Substitutions in a minibinder against a DUF3617 domain-containing protein

The target is a DUF3617 domain-containing protein from Sphingomonadaceae.

Target sequence: MHPATLIAIPAASLLLASAAAPPRAGQWISTATIVDVSAPGMPAGAVAMMKGKPRSHSYCLTQKQVEEAPEEMFRQTEGQCQYKKFDMAGGKLDSVAVCTGGMGKMDMTMTGTYDATSYQSHNVMRFSGPQGSMTMTAHVTGKRTGNC

Starting binder, 74 residues: SKFKKKFLKFLKSNNILDFLREVYKALKEYRSDIASSVSSGSSSSSALDIAFGVAMLTAIEALEELIEEAEDDD

Modelled complex:
Amino acid sequence: MHPATLIAIPAASLLLASAAAPPRAGQWISTATIVDVSAPGMPAGAVAMMKGKPRSHSYCLTQKQVEEAPEEMFRQTEGQCQYKKFDMAGGKLDSVAVCTGGMGKMDMTMTGTYDATSYQSHNVMRFSGPQGSMTMTAHVTGKRTGNC
Amino acid sequence: SKFKKKFLKFLKSNNILDFLREVYKALKEYRSDIASSVSSGSSSSSALDIAFGVAMLTAIEALEELIEEAEDDD
């Protein structure tokens, strides 16, 4: 007697186990805006002049770049810059990088979301140096527009 | 207009402009090291590392425009 055990593996469960795809290779346009600037003694007018202007950059994302580990970005800095955290899973990105050199310390954080054809992020850049500190926050969006 | 001009003169006559130049130089140094790594062809950034680079480039451009405007306000 064969036990008629129906192992129903729902196809939806297998599809839900798939991670969100990383951004695909191709032509991209990214648009970034400074949304906040904070520094001791900075006049409100200087802050206002830095904020709010969207700036766009177009680039070709190659398949090699899609496949590279994130640590490759900082390899040539000879240890001046390091990721302290880089989590990319389920369409969410959360990372922390620190640079330390003769110019001062830069703490950088990035949080955001992505799929195969788009991303958005909030990037915080904190500089600490001999004359004081400054924090700049940017909002970044990216969209794939086609092939290169 | 004259509020902007008076404000830019204030910025120029204080240590704030020197501090902005310091931040600008630091950002360019770290961004240049990353760009040099990519252009050498020995490594490349991941797709999401490019968002870091774009944010840094945007901050560099915003600082450069402010510094240049303060320097050219004569």
């Amino acid at each position: 007697m064969h036990p008629a055990t129906l192992i129903a593996i729902p196809a939806a469960s297998l599809l839900l186990a798939s991670a969100a795809a990383p951004p695909r290779a191709g032509q991209w346009i990214s648009t970034a805006t400074i949304v906040d600037v904070s520094a001791p003694g900075m006049p409100a007018g200087a802050v206002a002049m830095m904020k709010g202007k969207p700036r766009s950059h177009s680039y070709c994302l190659t398949q090699k770049q899609v496949e590279e580990a994130p640590e490759e970005m900082f390899r040539q800095t000879e240890g001046q810059c390091q990721y302290k955290k880089f989590d990319m899973a389920g369409g969410k990105l959360d990372s922390v990088a620190v640079c330390t050199g003769g110019m001062g310390k830069m703490d950088m954080t990035m949080t955001g979301t992505y799929d195969a054809t788009s991303y958005q992020s909030h990037n915080v850049m904190r500089f600490s140096g001999p004359q004081g500190s400054m924090t700049m926050t940017a909002h970044v969006t990216g969209k794939r527009t086609g092939n290169c | 207009s004259k509020f902007k001009k008076k404000f830019l003169k204030f910025l120029k006559s204080n240590n704030i402009l020197d501090f902005l130049r310091e931040v600008y130089k630091a950002l360019k140094e770290y961004r240049s090291d990353i760009a040099s790594s990519v252009s050498s062809g020995s490594s490349s950034s991941s797709a999401l590392d490019i968002a870091f680079g774009v944010a840094m480039l945007t901050a560099i451009e915003a600082l450069e425009e402010l510094i240049e405007e303060a320097e050219d306000d004569d």

All structures and binding outcomes are computed, and none has been tested experimentally.

Trial 1. D18Q and F19H, in binder helix 2, leave predicted binding about where it was. Q18 settles against target Q131. H19 gives up the phenylalanine's packing on target F127 and M134 but hydrogen-bonds to the backbone of G132 and S133, plausibly an even exchange. The starting design is kept.

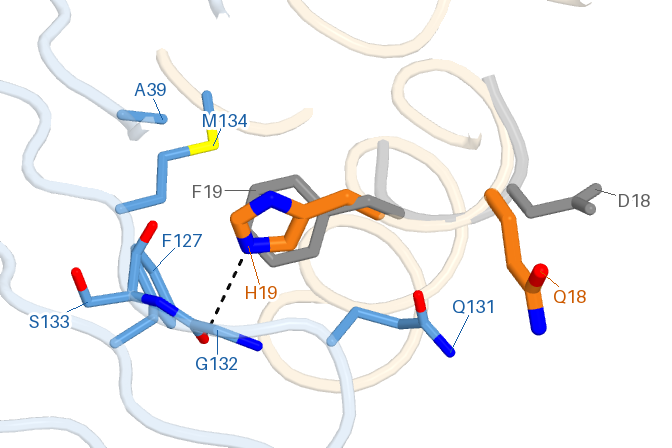
F19H and D18Q near target F127 and Q131 to M134, with old side chains gray, new ones orange and target residues blue. Dashes in these pictures mark polar contacts in a single prediction; some don't hold up in repeat predictions, and the text doesn't count them.

Trial 2. With L48M, D49S, E61Y and L63R in helix 3, the modelled complex binds far less tightly, and no reliable pose emerges. The original residues hydrogen-bond to target Y83 (D49), pair with R55 (E61) and pack among nonpolar side chains (L48, L63). Placing arginine against target M50 and M136 may be costly, but no substitution is isolated. The set is dropped.

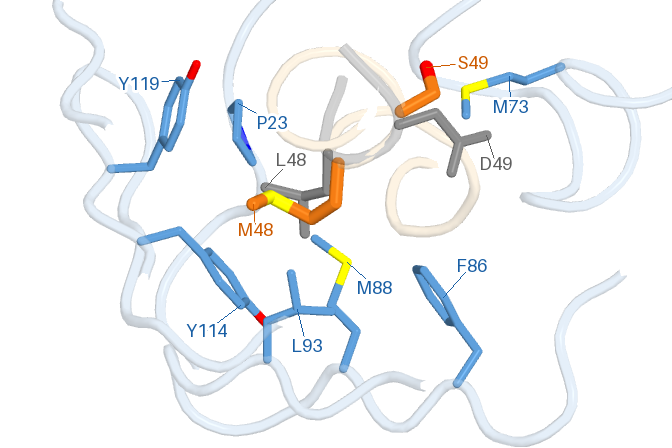
L48M and D49S with target M73, F86, M88 and L93.

Trial 3. The K25E, F52A variant is predicted to bind about as well as the starting design. Position 25 touches target M103 with either charge. F52 lies among target M73, Y83, A97, M108 and M110, whereas alanine reaches only F74 and M110. New contacts from binder S37 to target M73 may offset the lost bulk. Neither substitution is kept.

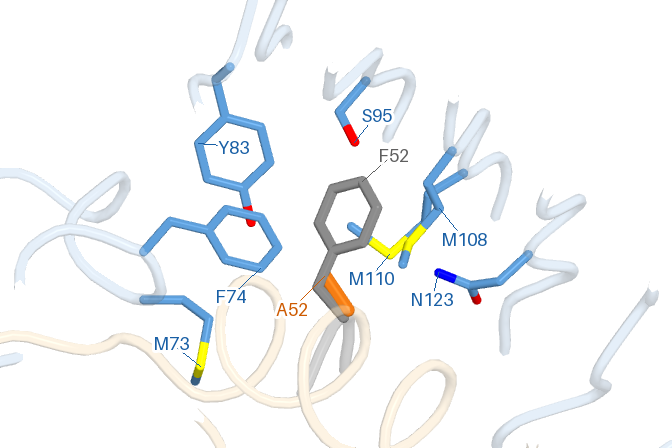
F52A with target F74, Y83, M108 and M110.

Trial 4. S43T, in the binder loop before helix 3, is expected to leave affinity intact and is not adopted. Serine has no persistent target contact. Threonine hydrogen-bonds to target Q65 through its backbone, with no evident benefit.

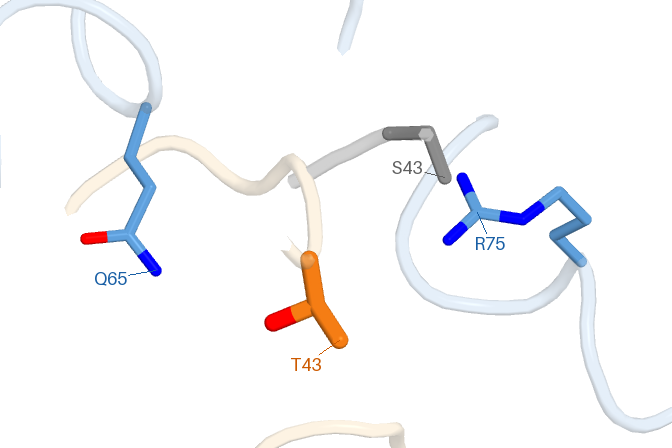
S43T near target Q65 and R75, with the old binder superposed on the new pose.

Trial 5. I34F, in helix 2, gives a much better predicted binder. Isoleucine rests on target M73 and F74, while the longer aromatic side chain reaches C81, Y83, A97 and M108, probably filling a hydrophobic recess. Neighbouring binder D33 also gains hydrogen bonds to the backbone of target Q80 and C81. This becomes the best design so far.

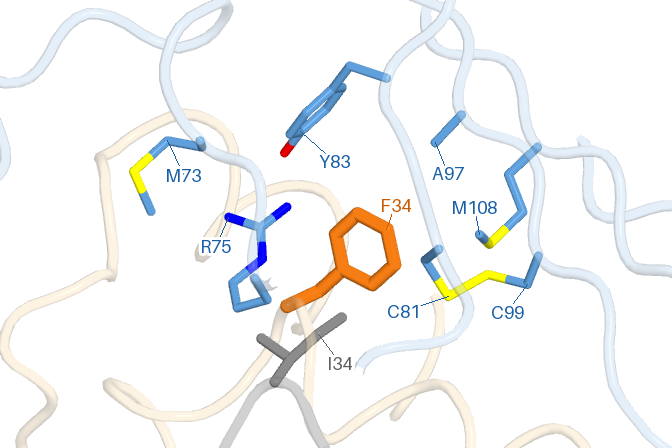
I34F with target M73, C81, Y83, A97 and M108.

Trial 6. L8I and L66Y together are a large loss for predicted binding and are discarded. In helix 1, position 8 loses target M49. In helix 3, tyrosine keeps target M49 and M50 but loses A46, and the binder shifts. This patch may favor leucine's shape, although either substitution could be responsible.

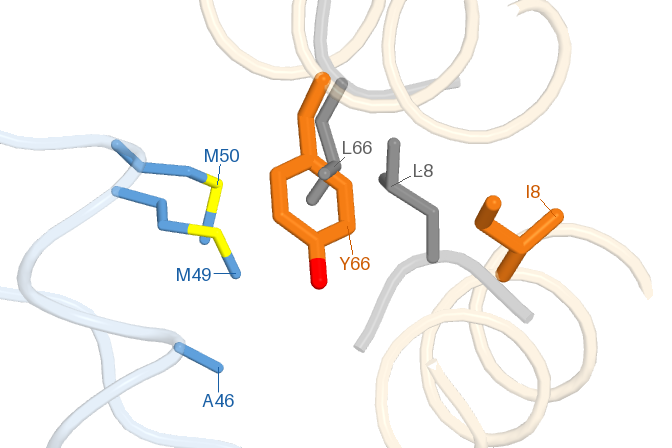
L66Y and L8I with target A46, M49 and M50.

Trial 7. A59S, in helix 3, pushes predicted binding sharply down and is rejected. Alanine packs against target M125 and M136. Serine hydrogen-bonds to target N123 but loses M136, and the pose changes. The new bond apparently does not repay the cost of burying a hydroxyl among methionines.

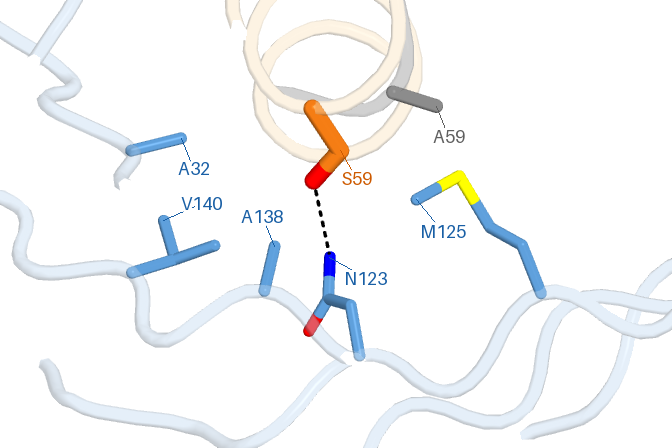
A59S near target N123 and M125, with the old binder superposed on the new pose.

Trial 8. With L20M and Y30D in helix 2, the modelled complex is far weaker than that of the best design so far. Y30 packs against target C81, C99 and M106 and hydrogen-bonds to the backbone of G101 and G104. Aspartate instead pairs with target R75 in a displaced pose, while M20 trades target M42 and M134 for F127. Losing the tyrosine is a plausible, unisolated cause. Both are dropped.

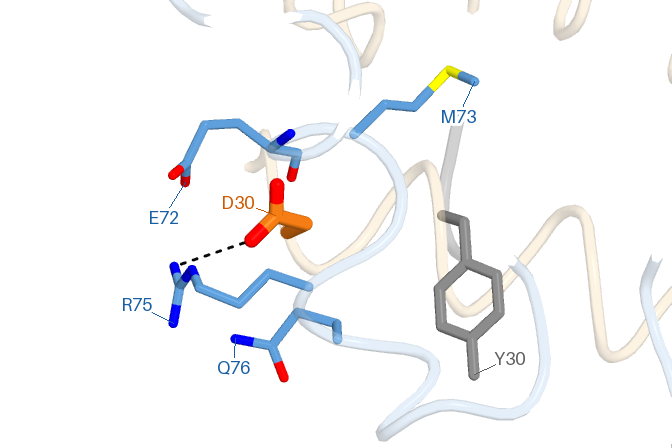
Y30D near target R75 and Q76, with the old binder superposed on the new pose.

Trial 9. The D49L variant is predicted to bind about equally well and is not retained. Aspartate's hydrogen bonds to target Y83 give way to leucine packing on F74 and Y83, suggesting that nonpolar contact can replace them.

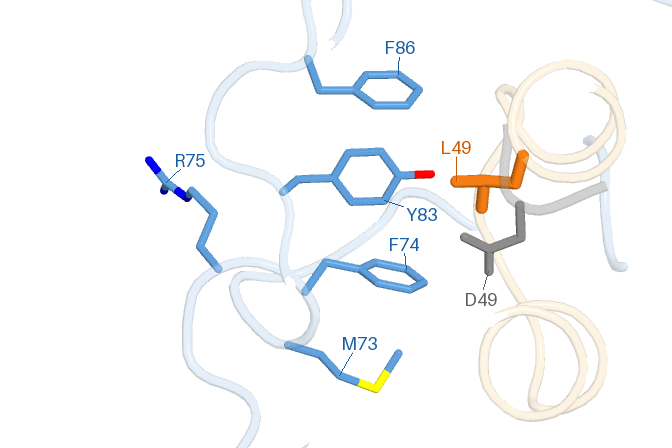
D49L with target M73, F74 and Y83.

Trial 10. L27V, in helix 2, is expected to lower affinity greatly and is rejected. Leucine contacts target M106, whereas valine meets M73 in a shifted pose. The shorter side chain may be unable to reach M106 and hold the helix in place.

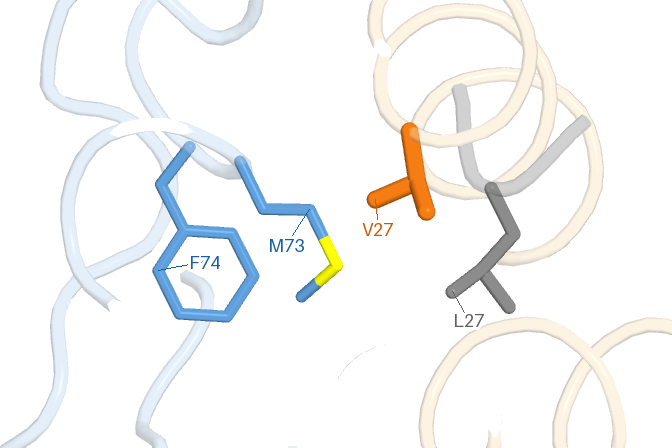
L27V near target M73 and F74, with the old binder superposed on the new pose.

Trial 11. F34Y with D49S gives a much worse predicted binder, and neither is kept. Y34 leaves the recess at target C81, Y83, A97 and M108 for M73, perhaps because its hydroxyl fits poorly there. Binder D33 also loses its bonds to the target backbone. S49 still hydrogen-bonds to target Y83, but its contribution cannot be separated.

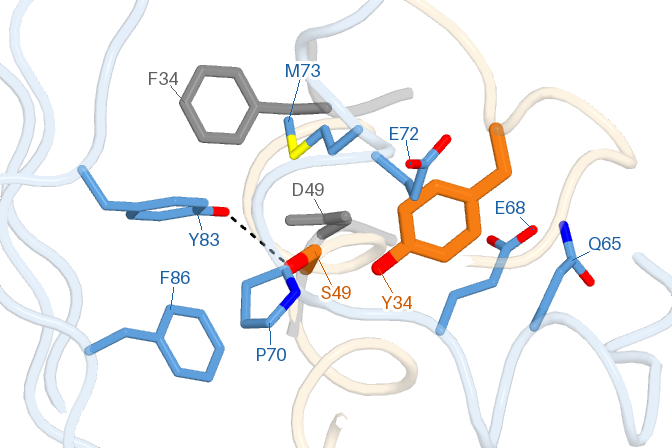
F34Y and D49S near target M73 and Y83, with the old binder superposed on the new pose.

Trial 12. F34A and T58D amount to a severe loss for predicted binding, with no dependable pose, and are discarded. Alanine removes the ring from the recess, and aspartate brings a charge to where T58, in helix 3, packs on target A32 and I34. Burying that charge could be costly, though the pair is not tested separately.

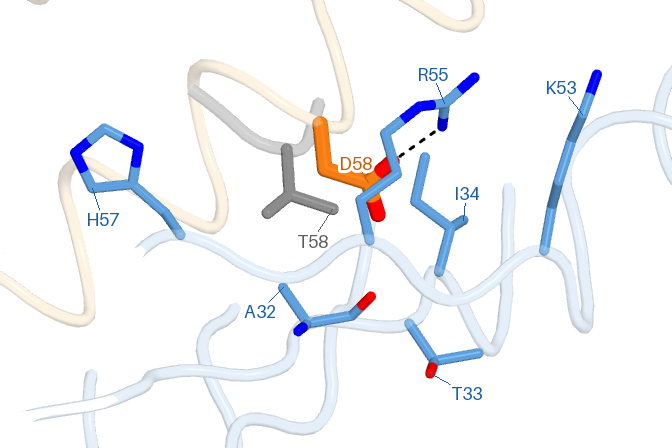
T58D with target A32, I34 and R55.

Trial 13. E22S, L27Y, S46A and L57V drive predicted binding far down and are dropped. In the altered pose, S22 loses target F127 and Q131, and Y27 loses M106 without finding another partner. Binder A46 moves from target E68 and M73 to L61 and V66, while V57 stays on H57. As in trial 10, losing M106 accompanies the decline, though other substitutions may contribute.

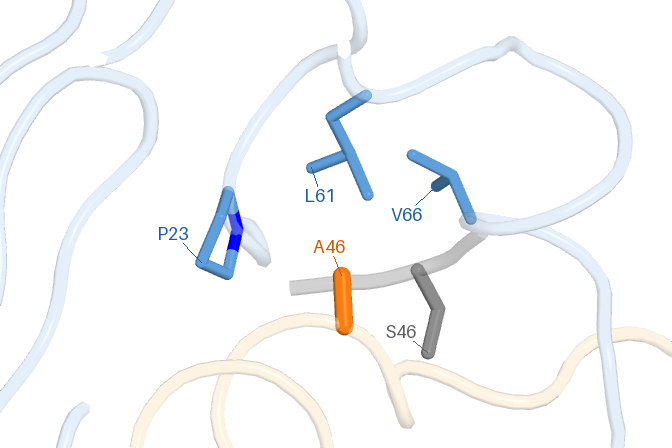
S46A near target L61 and V66, with the old binder superposed on the new pose.

Trial 14. With L27I and A51W, the modelled complex binds more tightly. I27 preserves the contact with target M106. In helix 3, A51 touches only target M110 and Y119, while tryptophan also reaches P23, W28, M88, L93 and Y114 and hydrogen-bonds to Y59. Filling this aromatic pocket is the likelier source of the gain, although it is not isolated. The pair enters the best design so far.

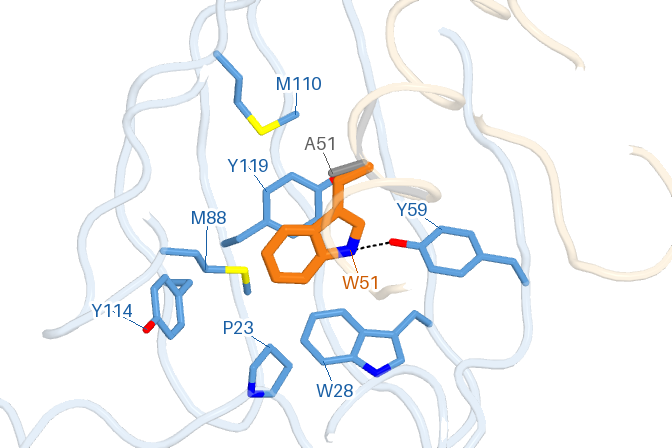
A51W with target W28, Y59, M88, Y114 and Y119.

Trial 15. The K25E, F34M, A47S, E61L variant is predicted to bind far worse and is rejected. The binder shifts, and M34 leaves the recess, only grazing target Q65. L61 in the binder cannot keep glutamate's hydrogen bond to target H57. E25 loses a marginal contact with target M103, and S47 retains alanine's contacts. The changes at 34 and 61 are the more likely causes.

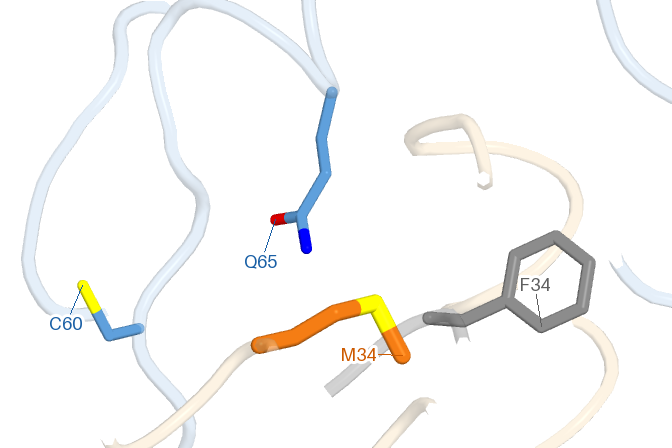
F34M near target C60 and Q65, with the old binder superposed on the new pose.

Trial 16. F10L, D33H, F34S and S44R are expected to leave affinity roughly unchanged and are not adopted. L10 stays on target P43, H33 hydrogen-bonds to Q80, and R44 brushes E68 and E72. S34 vacates the recess for target M73. The contacts do not explain this tolerance, but F34 is evidently dispensable in some combinations.

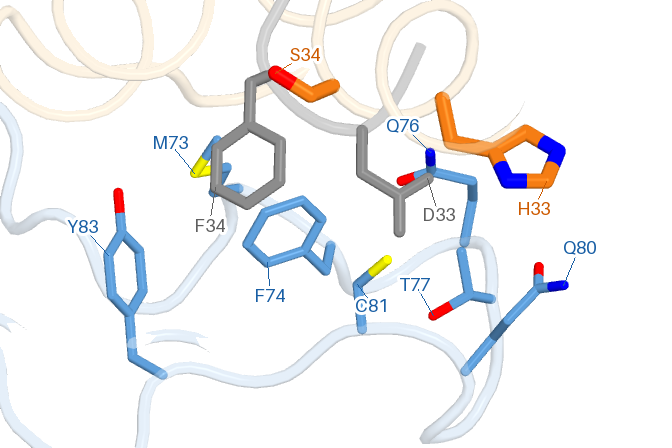
D33H and F34S with target M73, T77, Q80 and C81.

Trial 17. V23W, D33Q, S45Q and E65W give a much poorer predicted binder and are discarded. W23 spreads onto target Q131, G132 and S133, which binder F19 loses, suggesting crowding. W65 forfeits salt bridges to target K53 and R55. Q33 bonds to target Q80 much as H33 does in trial 16, and position 45 remains peripheral, so the tryptophans are the likelier causes.

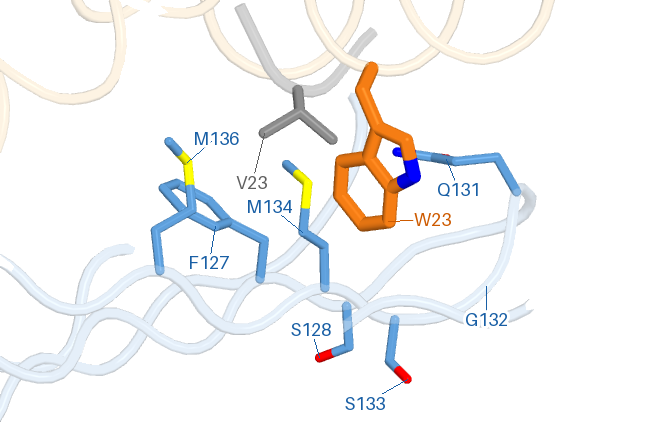
V23W with target F127 and Q131 to M134.

Trial 18. S42Y and A47L make little difference to predicted binding and are not kept. Loop position 42 stays clear of the target. L47, early in helix 3, keeps its backbone bond to target Q65 and adds packing on P23 and M88, without apparent benefit.

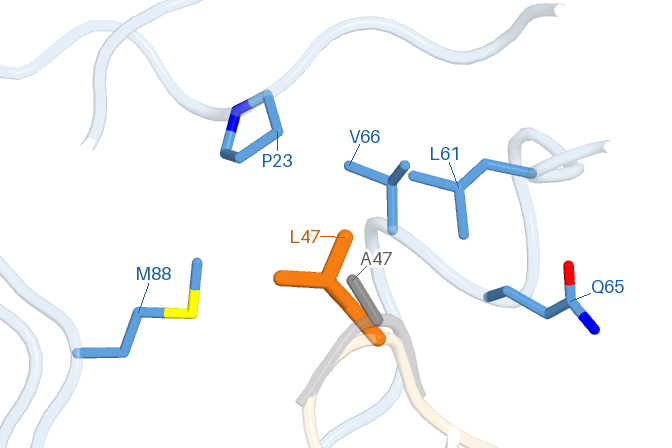
A47L with target P23, L61, Q65 and M88.

Trial 19. F7T, I16L, S40K and S43G push predicted binding upward and are carried forward. In helix 1, T7 keeps target G45 and A46 but releases P43 and M49, and binder L8 regains M49. L16 packs on target M42 rather than G41. Loop positions 40 and 43 have no lasting target contact before or after. The helices may seat better, but no single substitution can be credited.

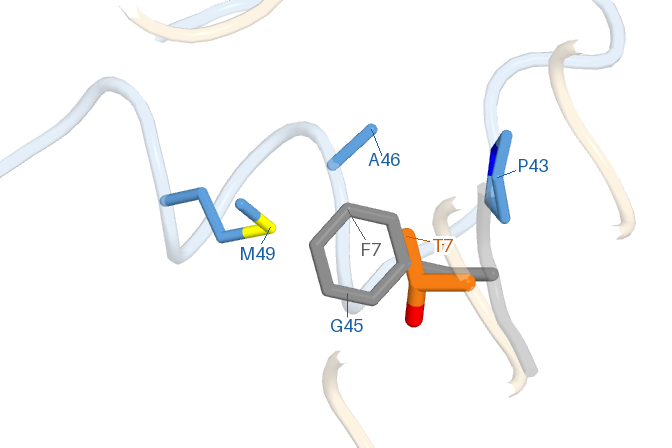
F7T with target P43, G45, A46 and M49.

The best design overall comes from trial 19 and carries F7T, I16L, L27I, I34F, S40K, S43G and A51W. It has a confidently modelled interface and is predicted to bind far better than the start.

Final binder: SKFKKKTLKFLKSNNLLDFLREVYKAIKEYRSDFASSVSKGSGSSSALDIWFGVAMLTAIEALEELIEEAEDDD

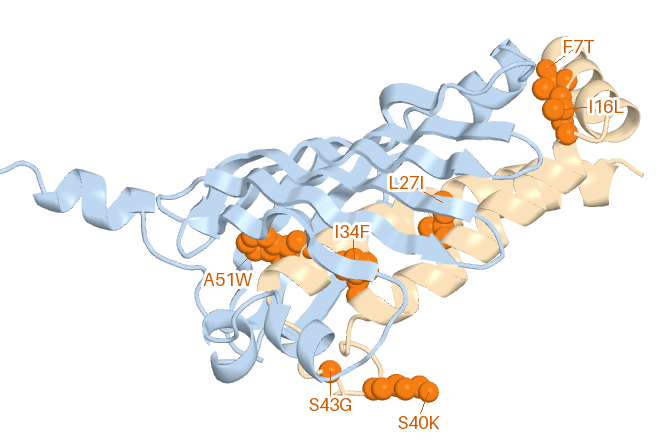
The final complex, with the target pale blue, the binder pale orange and side chains that differ from the start as orange spheres.

The predictions favor a binder whose helices 2 and 3 cover the target's methionine-rich sheet with well-fitted hydrophobic side chains. Binder position 34 favors phenylalanine beside target Y83 and M108, although serine is tolerated in one combination. Position 51 appears to suit tryptophan, in the pocket lined by target W28, Y59 and Y119. Position 27 favors leucine or isoleucine against target M106, and position 59 favors alanine against M125 and M136.

On the less direct evidence of combined substitutions, the predictions also favor keeping binder Y30 bonded to the target backbone, L8 and L66 against target M49, and E61 and E65 near target H57, R55 and K53. Binder positions 19, 49 and 52 and much of the loop are more permissive. The changes to avoid are a shorter side chain at 27, a hydroxyl at 59 and, more tentatively, extra bulk at 23 or charge at 30, 58 and 63.